# Shaping a nanobody against a cyanobacterial protein

A proline sits in a loop of the target, a putative restriction endonuclease domain-containing protein from Cyanobacteriota. Its rigid ring offers a small nonpolar surface, with a strand just before it in the chain and a helix contributing a phenylalanine to the same site. A nanobody modelled at this site was the start of a ranked series of mutants, each chosen by a script and compared with the best design so far. Every structure and outcome described here was computed, not measured.

Target sequence: MVTQLQSPDKSNIIYPDDNGEPMSDNTEQFRLIVWLKENLELLFANVANVFVAGNLLWYPVEGNNKISQAPDAMVVFGRPKGYRGSYQQWNEDNIAPQVVFEIWSPGNRLTPMIQKFKFYERYGVEEYYLFDPQTLELTGWQRVEEELEAIEQIDGWISPRLGVRFGLSETGLEMFGPSGEPFVSFVELAQLIQQAETRAQQAELRVQQAEEQVQQAESLLEQERSRSQALELRLREMGIDPNEL

Starting nanobody: QVQLQESGGGLVQAGGSLRLSCTTSGFTFDTLFMSWFRQAPGEEREFVGEIFIVVDVPRYADSVKGRFTISRDNAKNTFYLQMNSLKTEDTAVYYCARDNRGRQGYSAEAADPWGQGTQVTVSS

In silico complex, binder last:
């Protein structure tokens, strides 16, 4: 279909939901993107005005549909949750995403990386994190005035917007929420729940056994009290005052 | 301009309790972290605990975990440190601080502004 728009009017510009690029290049990249998005969603689940998205096209400038990026994950403080076909910033109180993540695909693609960095710096991103799963390297930038400045030591860094601590291990990227809880996969979460349920059942059994032992001890005490009372009565019948023994 | 004022310090016997307050007089609680630090004579400031404002989740140094509790009252612009089961080792000047920049671990490097501090003295 041939478009007939020759002179763009802001009301006539179409902002596509899809830029024709794949959401991810491989299964490991996809797994990491899902892991990031779901754990960030969980972290802010009870905070109404925090919007979390994965691979959502962001248009920062009204009237120009050629300026866009789709961060692998983004977090927007000050915007409500819910459906978007794209993140059109002029329809979002003109609030830019403050935190973005990129999970880099294999190989070195310097030009696209530079273009994304310049985009995020220009359009108001406060924190930008780039993880390369091949090299297990995490790079971060924090905004100081108008510029994104490199974070010198990313291992142990605490994100001011997210409250998340970053870690690097032999197996890759680790992230810990404000309470110290690690970011986990859905499978790992399910395993943790099962383990907690098993421990609760074992604790219930130990409580039941302790209660049975207490009941047995109380029954024995009552038997000894009854026997002591009977002996006391017999001593008094013999003319002996038990209190004088 | 954000200003912080600590109060509630004093002398207390070991095993006792104190509640410290930190009141802001500038911006309200749009700060990302509010933290407590302490400094004994001749030592560097030591992290005590903090609260991440967005999700209202506190975190504590191992030395005070289970004894100290952080809370806040948004209506009063006040941030609290409840200290229970106090030990002589808890004797220090206690500071509250705002932090809205990233940092390494529990460092005091990015905290700005700081309060003036309040003295806590725990006697045996």
């Amino acid at each position: 279909m041939v478009t007939q728009l020759q002179s763009p009017d802001k009301s006539n510009i179409i902002y596509p939901d899809d830029n024709g690029e794949p959401m991810s290049d491989n299964t490991e990249q996809f797994r990491l993107i899902v892991w990031l998005k779901e754990n960030l969603e969980l972290l802010f689940a009870n905070v109404a005005n925090v919007f979390v998205a994965g691979n959502l096209l962001w248009y920062p400038v009204e009237g120009n549909n050629k300026i866009s990026q789709a961060p692998d994950a983004m977090v927007v403080f000050g915007r409500p949750k819910g459906y978007r076909g794209s993140y059109q910033q002029w329809n979002e109180d003109n609030i830019a995403p403050q935190v973005v993540f990129e999970i880099w695909s294999p190989g070195n693609r310097l030009t696209p990386m530079i273009q994304k960095f310049k985009f995020y710096e220009r359009y108001g991103v406060e924190e930008y994190y780039l993880f390369d799963p091949q090299t297990l390297e995490l790079t971060g930038w924090q905004r100081v005035e108008e510029e994104l400045e490199a974070i010198e030591q990313i291992d142990g860094w605490i994100s001011p917007r997210l409250g998340v601590r970053f870690g690097l291990s032999e197996t890759g990227l680790e992230m810990f929420g404000p309470s110290g809880e690690p970011f986990v996969s859905f499978v790992e979460l399910a395993q943790l729940i099962q383990q907690a349920e098993t421990r609760a059942q074992q604790a219930e059994l130990r409580v039941q056994q302790a209660e049975e032992q207490v009941q047995q001890a109380e029954s024995l005490l009552e038997q000894e009290r009854s026997r002591s009372q009977a002996l006391e009565l017999r001593l008094r019948e013999m003319g002996i005052d038990p209190n004088e023994l | 301009q954000v200003q912080l004022q600590e109060s509630g310090g004093g002398l207390v016997q070991a095993g006792g309790s104190l509640r410290l307050s930190c009141t802001t007089s500038g911006f309200t609680f749009d700060t990302l972290f509010m933290s407590w630090f302490r400094q004994a004579p001749g030592e560097e400031r030591e992290f005590v605990g903090e609260i991440f404002i967005v999700v209202d989740v506190p975190r504590y140094a191992d030395s005070v975990k289970g004894r100290f509790t952080i809370s806040r009252d948004n209506a009063k612009n006040t941030f609290y440190l409840q200290m229970n089961s106090l030990k002589t080792e808890d004797t220090a000047v206690y500071y509250c601080a705002r932090d809205n920049r990233g940092r390494q671990g529990y460092s005091a490097e990015a905290a700005d502004p700081w309060g003036q501090g309040t003295q806590v003295t725990v006697s045996s």

Residues are numbered sequentially along each chain, not by an antibody scheme. In the starting model, the nanobody's first binding loop, CDR1, laid Leu32 and Phe33 against that proline, Pro160. CDR2 spread Phe52, Val54, Val55 and Val57 over a patch including the target's Phe44 and Pro178. CDR3 formed hydrogen bonds to the backbone of the target's Gln153, Gly156 and Ile158.

## Arginine 101 to tyrosine

Changing arginine 101 to tyrosine made predicted binding far weaker. This CDR3 arginine had only grazed the target's Gln142, Val144 and Pro160, yet the mutant could not be placed with confidence. Such light contacts do not explain so large a loss.

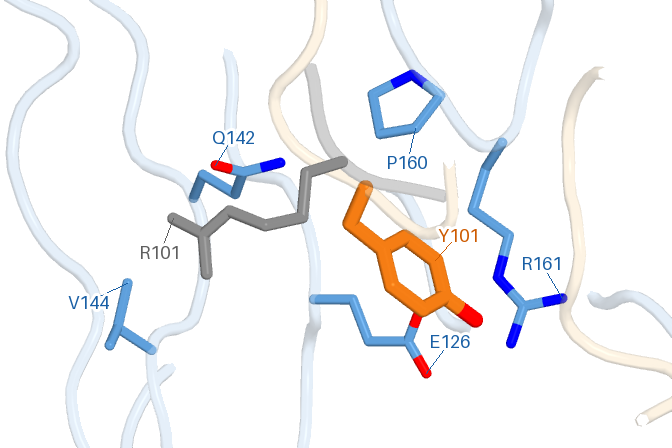
Arginine 101 to tyrosine, overlaid on the earlier pose, with the old side chain in gray, the new one in orange and target residues including Gln142, Val144 and Pro160 in blue. Here and below, any dashes link polar atoms that lie close in one sampled model; some don't hold up in repeat predictions, and the text doesn't count them.

## Arginine 103 to asparagine

The mutant with arginine 103 changed to asparagine ranked far worse. In CDR3, Arg103 had paired its backbone with that of the target's Ile158 and packed against the same residue. Asparagine gave no reliable pose. It has the same backbone groups, so the long arginine side chain may have helped hold the pairing in place.

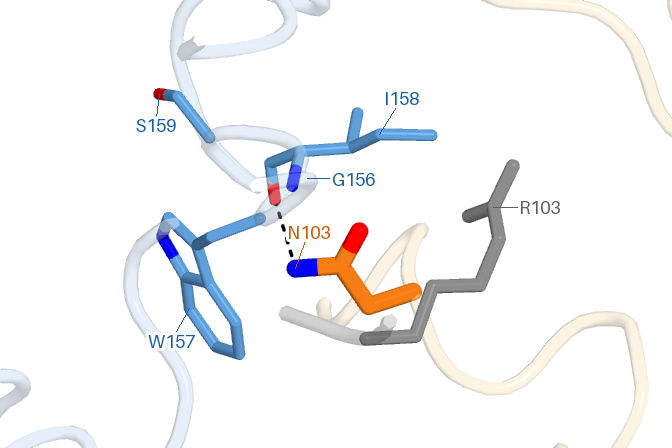
Arginine 103 to asparagine, beside the target's Gly156, Trp157, Ile158 and Ser159.

## Arginine 103 to aspartate

With arginine 103 changed to aspartate, predicted affinity again fell steeply. The contact with the target's Ile158 gave way to an uncertain placement. Since neutral asparagine also fared badly, the missing length is a simpler explanation than the reversed charge.

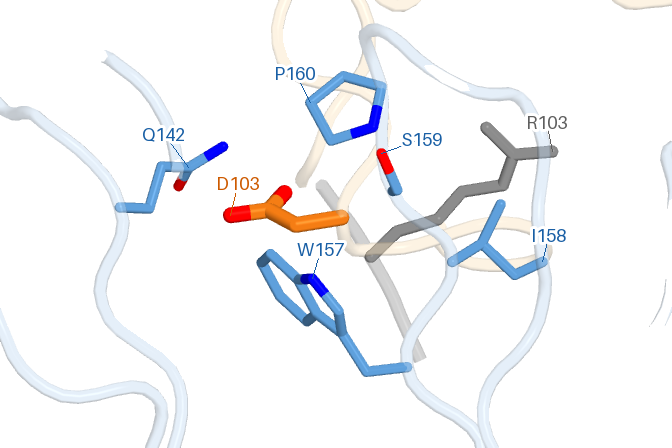
Arginine 103 to aspartate, overlaid on the earlier pose near the target's Trp157, Ile158 and Pro160.

## Phenylalanine 33 to tryptophan

Mutating phenylalanine 33 to tryptophan strengthened the modelled interaction. Phenylalanine had rested on the target's Pro160 and Gly163. Tryptophan kept Gly163, reached Ile158 and formed a hydrogen bond to the backbone of Pro160. Its larger ring system carries an NH donor, which probably suits a loop offering both nonpolar surface and backbone oxygens.

Elsewhere, the nanobody's Val55 gained contact with the target's Pro178, while its Gly105 lost the backbone bond to the target's Gly156. Trp33 was carried forward.

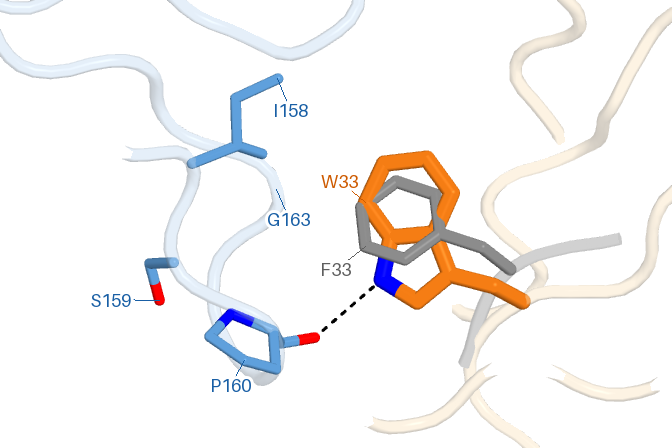
Phenylalanine 33 to tryptophan, with the target's Ile158, Ser159, Pro160 and Gly163.

## Valine 57 to methionine

The valine 57 to methionine mutant underperformed badly in silico. Val57 had sat against the target's Pro178 and Ser179, and its replacement left no dependable model of the complex. A compact side chain may fit against this target loop better than a long, flexible one.

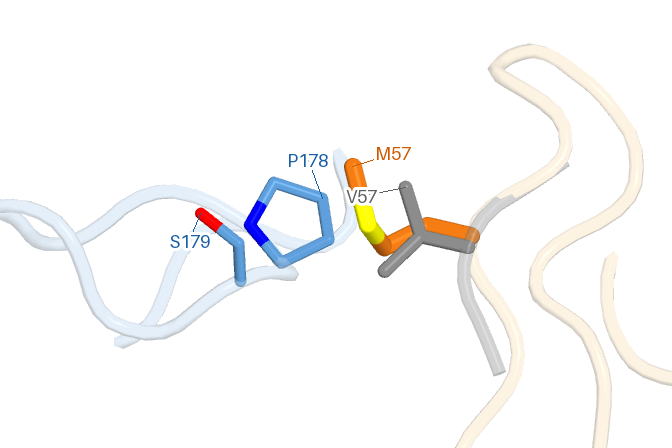
Valine 57 to methionine, next to the target's Pro178 and Ser179.

## Valine 54 to leucine and glutamine 104 to tyrosine

Together, valine 54 to leucine and glutamine 104 to tyrosine lowered predicted affinity. Leu54 retained the target's Phe44 and Val47 and added Phe77. Tyr104 kept glutamine's packing and hydrogen bond with the target's Gln153, and also lay against Gly156 and Trp157. The broader contacts do not account for the decline, and neither mutation can be singled out.

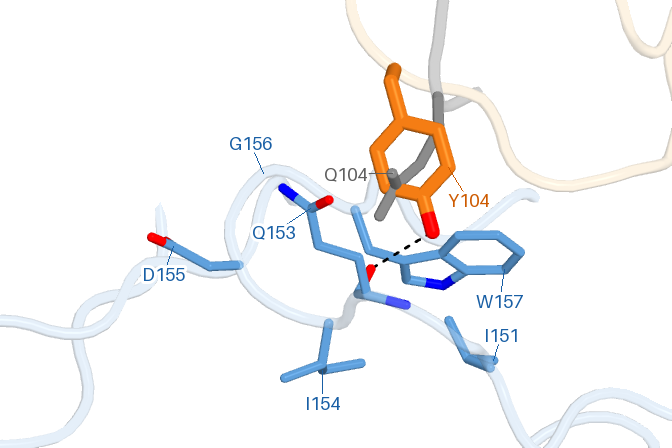
Glutamine 104 to tyrosine, among target residues including Gln153, Gly156 and Trp157.

## Tyrosine 106 to lysine

Changing tyrosine 106 to lysine left predicted binding about the same. Neither residue made lasting contact with the target, which may be why this CDR3 position tolerated such different chemistry. Tyrosine stayed.

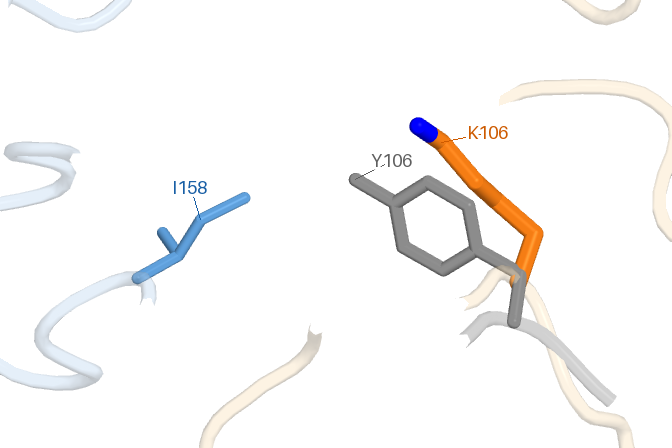
Tyrosine 106 to lysine, shown with the target's Ile158.

## Leucine 32 to aspartate and tryptophan 33 to histidine

Combining leucine 32 to aspartate with tryptophan 33 to histidine made the modelled interaction far weaker. Leu32 had leaned on the target's Arg161, while Trp33 covered Ile158 and Gly163 and bonded to the Pro160 backbone. The mutant had no trustworthy pose. Smaller, more polar side chains probably stripped CDR1 of useful packing, though their separate effects are unknown.

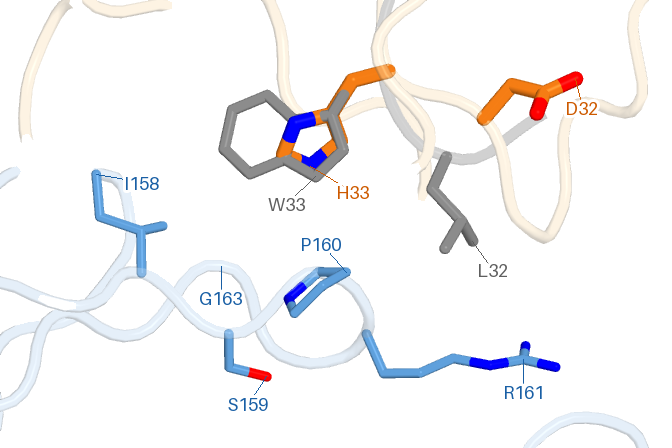
Leucine 32 to aspartate and tryptophan 33 to histidine, by the target's Ile158, Pro160, Arg161 and Gly163.

## Valine 55 to isoleucine

The ranking held about level when valine 55 was changed to isoleucine. Both side chains touched the target's Phe44 and Pro178, so the extra carbon found no new partner. The mutation was not kept.

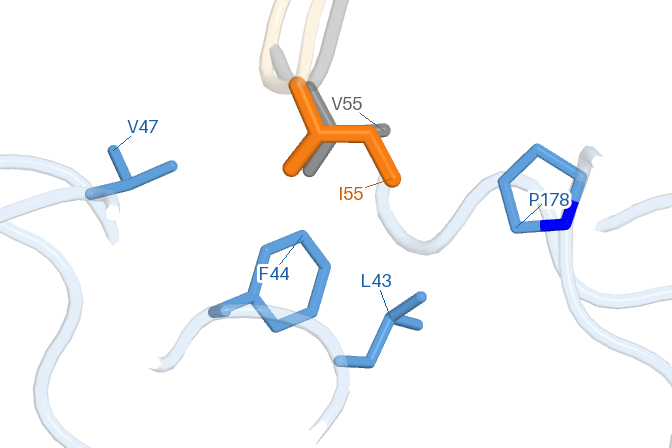
Valine 55 to isoleucine, with the target's Leu43, Phe44, Val47 and Pro178.

## Glycine 105 to glutamate

With glycine 105 changed to glutamate, predicted affinity rose. In the best design so far, the glycine had no persistent target contact, whereas glutamate packed against the target's Ile158. The nanobody's Phe52 also gained contact with the target's Phe44, and its Arg59 with the target's Pro178. Glutamate's carbon stem can lie on a nonpolar neighbour while its charged tip stays in water, which may have helped here. Glu105 joined Trp33 in the design.

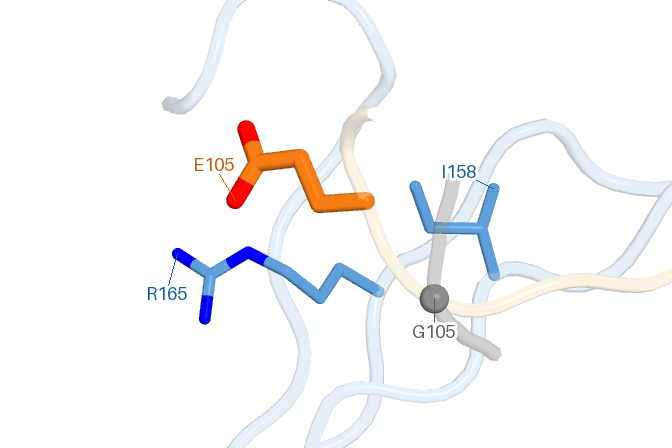
Glycine 105 to glutamate, with the earlier nanobody overlaid on the new pose near the target's Ile158 and Arg165.

## Glutamate 105 to isoleucine

Taking glutamate 105 to isoleucine weakened predicted binding. Isoleucine did not maintain the contact with the target's Ile158, and the nanobody's Arg59 came away from the target's Pro178. A greasier side chain was evidently not enough, perhaps because it lacked glutamate's reach and flexibility.

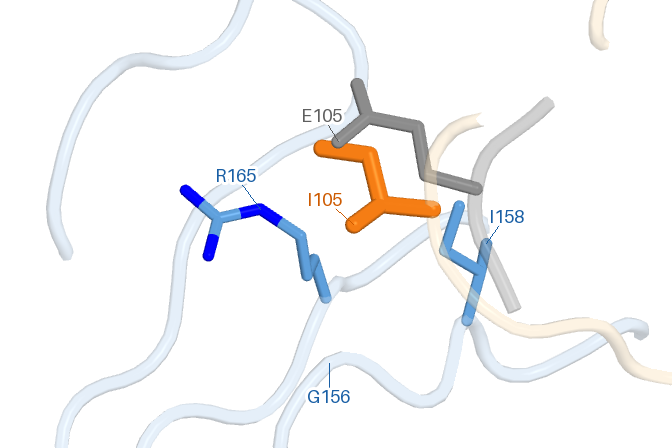
Glutamate 105 to isoleucine, near the target's Gly156, Ile158 and Arg165.

## Valine 57 to tyrosine and glycine 102 to arginine

A mutant pairing valine 57 to tyrosine with glycine 102 to arginine ranked far worse. Val57 had packed against the target's Pro178 and Ser179, while Gly102 in CDR3 had just brushed the target's Gln142, Trp157, Ile158 and Pro160. No convincing pose emerged. Both mutations added bulk, and either could have crowded the interface.

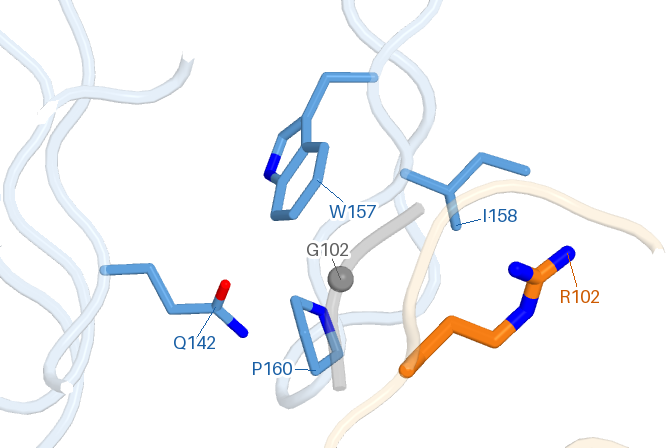
Glycine 102 to arginine, amid the target's Gln142, Trp157, Ile158 and Pro160.

## Glycine 102 to phenylalanine

On its own, glycine 102 to phenylalanine caused a large fall in predicted affinity. The ring found the target's Gln142 and Val144, but the nanobody's Arg103 and Gln104 lost their hydrogen bonds to the target backbone at Ile158 and Gln153. Its Leu32 also lost the target's Pro160. Having no side chain, glycine probably lets CDR3 lie close enough to make those bonds.

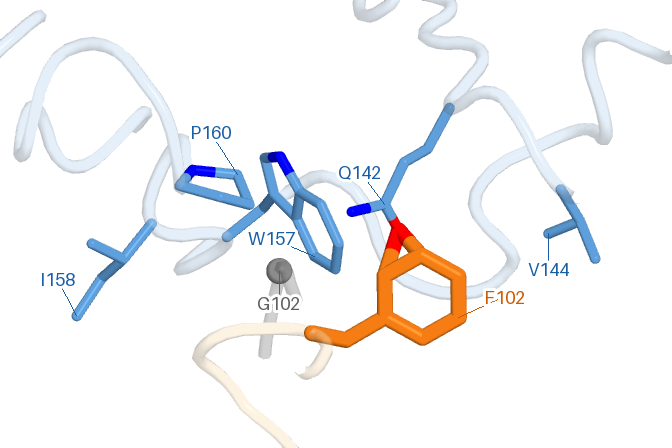
Glycine 102 to phenylalanine, with target residues including Gln142, Val144 and Ile158.

## Leucine 32 to isoleucine and glycine 102 to arginine

Leucine 32 to isoleucine, combined with glycine 102 to arginine, greatly underperformed in silico. Ile32 gave up leucine's hold on the target's Pro160 and Arg161, and Arg102 merely skimmed the target's Trp157. The backbone pairing of the nanobody's Arg103 disappeared, as did its Phe52 and Arg59 contacts with the target's Phe44 and Pro178. This fits a need for glycine at 102, although Ile32 may share responsibility.

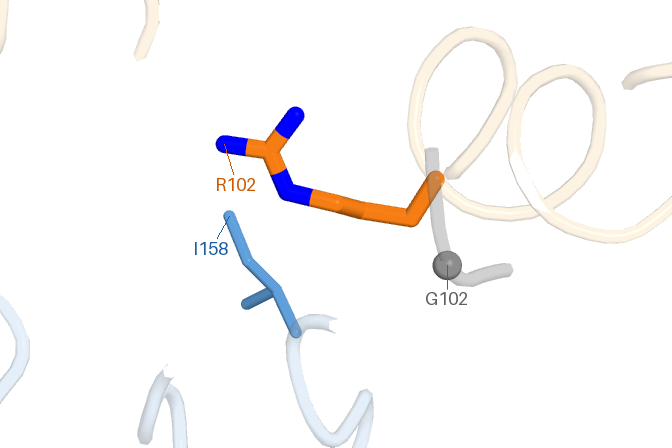
Glycine 102 to arginine, with the earlier nanobody overlaid on the new pose beside the target's Ile158.

## Glutamine 104 to histidine

After glutamine 104 was changed to histidine, the modelled interaction was about as strong as before. Histidine preserved the contacts with the target's Gln153 and Gly156, added a hydrogen bond to the Asp155 backbone and touched Trp157. Meanwhile the nanobody's Arg59 lost the target's Pro178. Gains and losses may have cancelled, and glutamine remained.

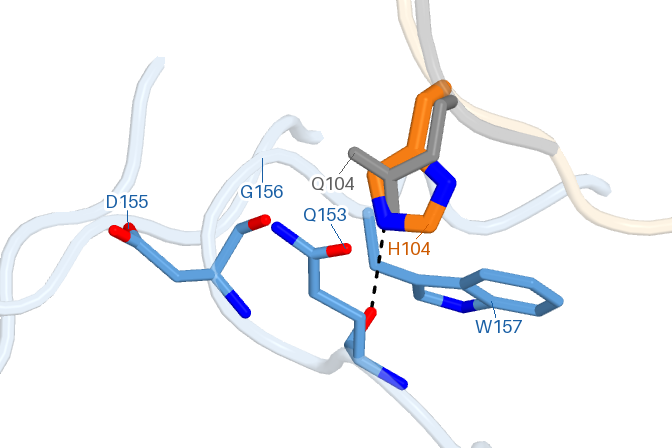
Glutamine 104 to histidine, alongside the target's Gln153, Asp155, Gly156 and Trp157.

## Valine 55 to leucine and aspartate 99 to serine

Together, valine 55 to leucine and aspartate 99 to serine made predicted binding far stronger. Leu55 kept the target's Phe44 and Pro178 and extended to Leu43 in the helix. Leucine branches farther from the backbone than valine or isoleucine, which may explain its reach.

Neither aspartate nor serine at nanobody position 99 held a steady target contact, but the change could have adjusted CDR3, where Gln104 gained a hydrogen bond to the backbone of the target's Asp155. Neither mutation was tested alone, so the credit cannot be divided. Both were kept.

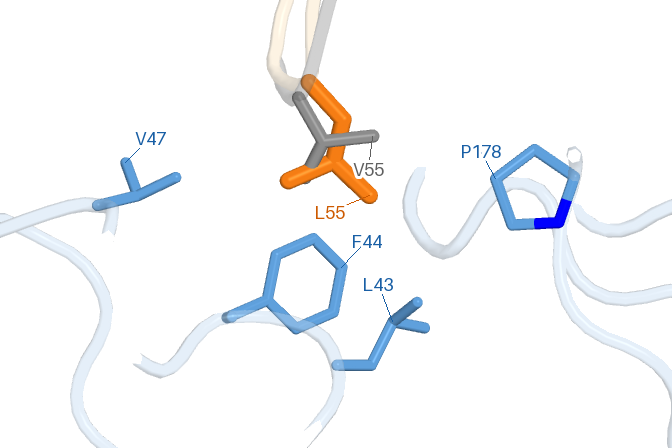
Valine 55 to leucine, with the target's Leu43, Phe44, Val47 and Pro178.

## The final design and what this target wants

The best design overall carried Trp33, Leu55, Ser99 and Glu105. It ranked far better than the start, and its interface was predicted with confidence.

Final nanobody: QVQLQESGGGLVQAGGSLRLSCTTSGFTFDTLWMSWFRQAPGEEREFVGEIFIVLDVPRYADSVKGRFTISRDNAKNTFYLQMNSLKTEDTAVYYCARSNRGRQEYSAEAADPWGQGTQVTVSS

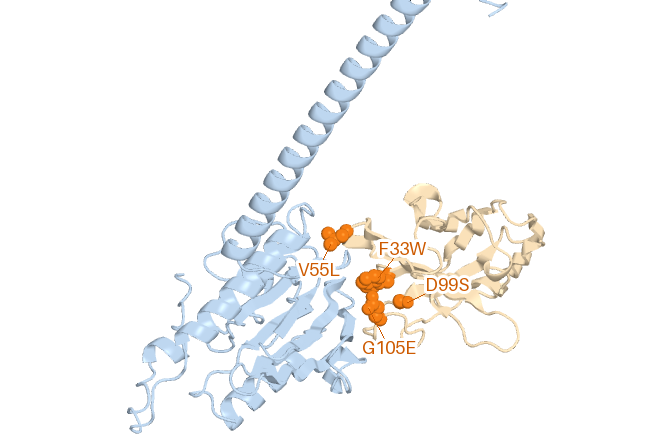
The final complex, with the target in pale blue, the nanobody in pale orange and the side chains that differ from the start as orange spheres.

The predictions favored nonpolar cover for the target's Pro160 loop, supplied by the nanobody's Leu32, Phe52 and Trp33, with the tryptophan also bonding to the backbone. Across the target's helix and Pro178, they favored aliphatic CDR2 side chains: valine at 54 and 57, and leucine at 55 when accompanied by serine at 99. Along the target's Ile158 strand, they favored a close-lying CDR3, with glycine at 102, a long arginine at 103, a hydrogen-bonding glutamine or histidine at 104, and glutamate at 105.

The models argued against added bulk at nanobody positions 57 and 102, short polar residues at 103, tyrosine at 101, isoleucine at 105 and a polar pair at 32 and 33. Extra contacts alone did not ensure stronger predicted binding, and the mutants whose poses lost the backbone pairing with the target's Ile158 ranked far worse.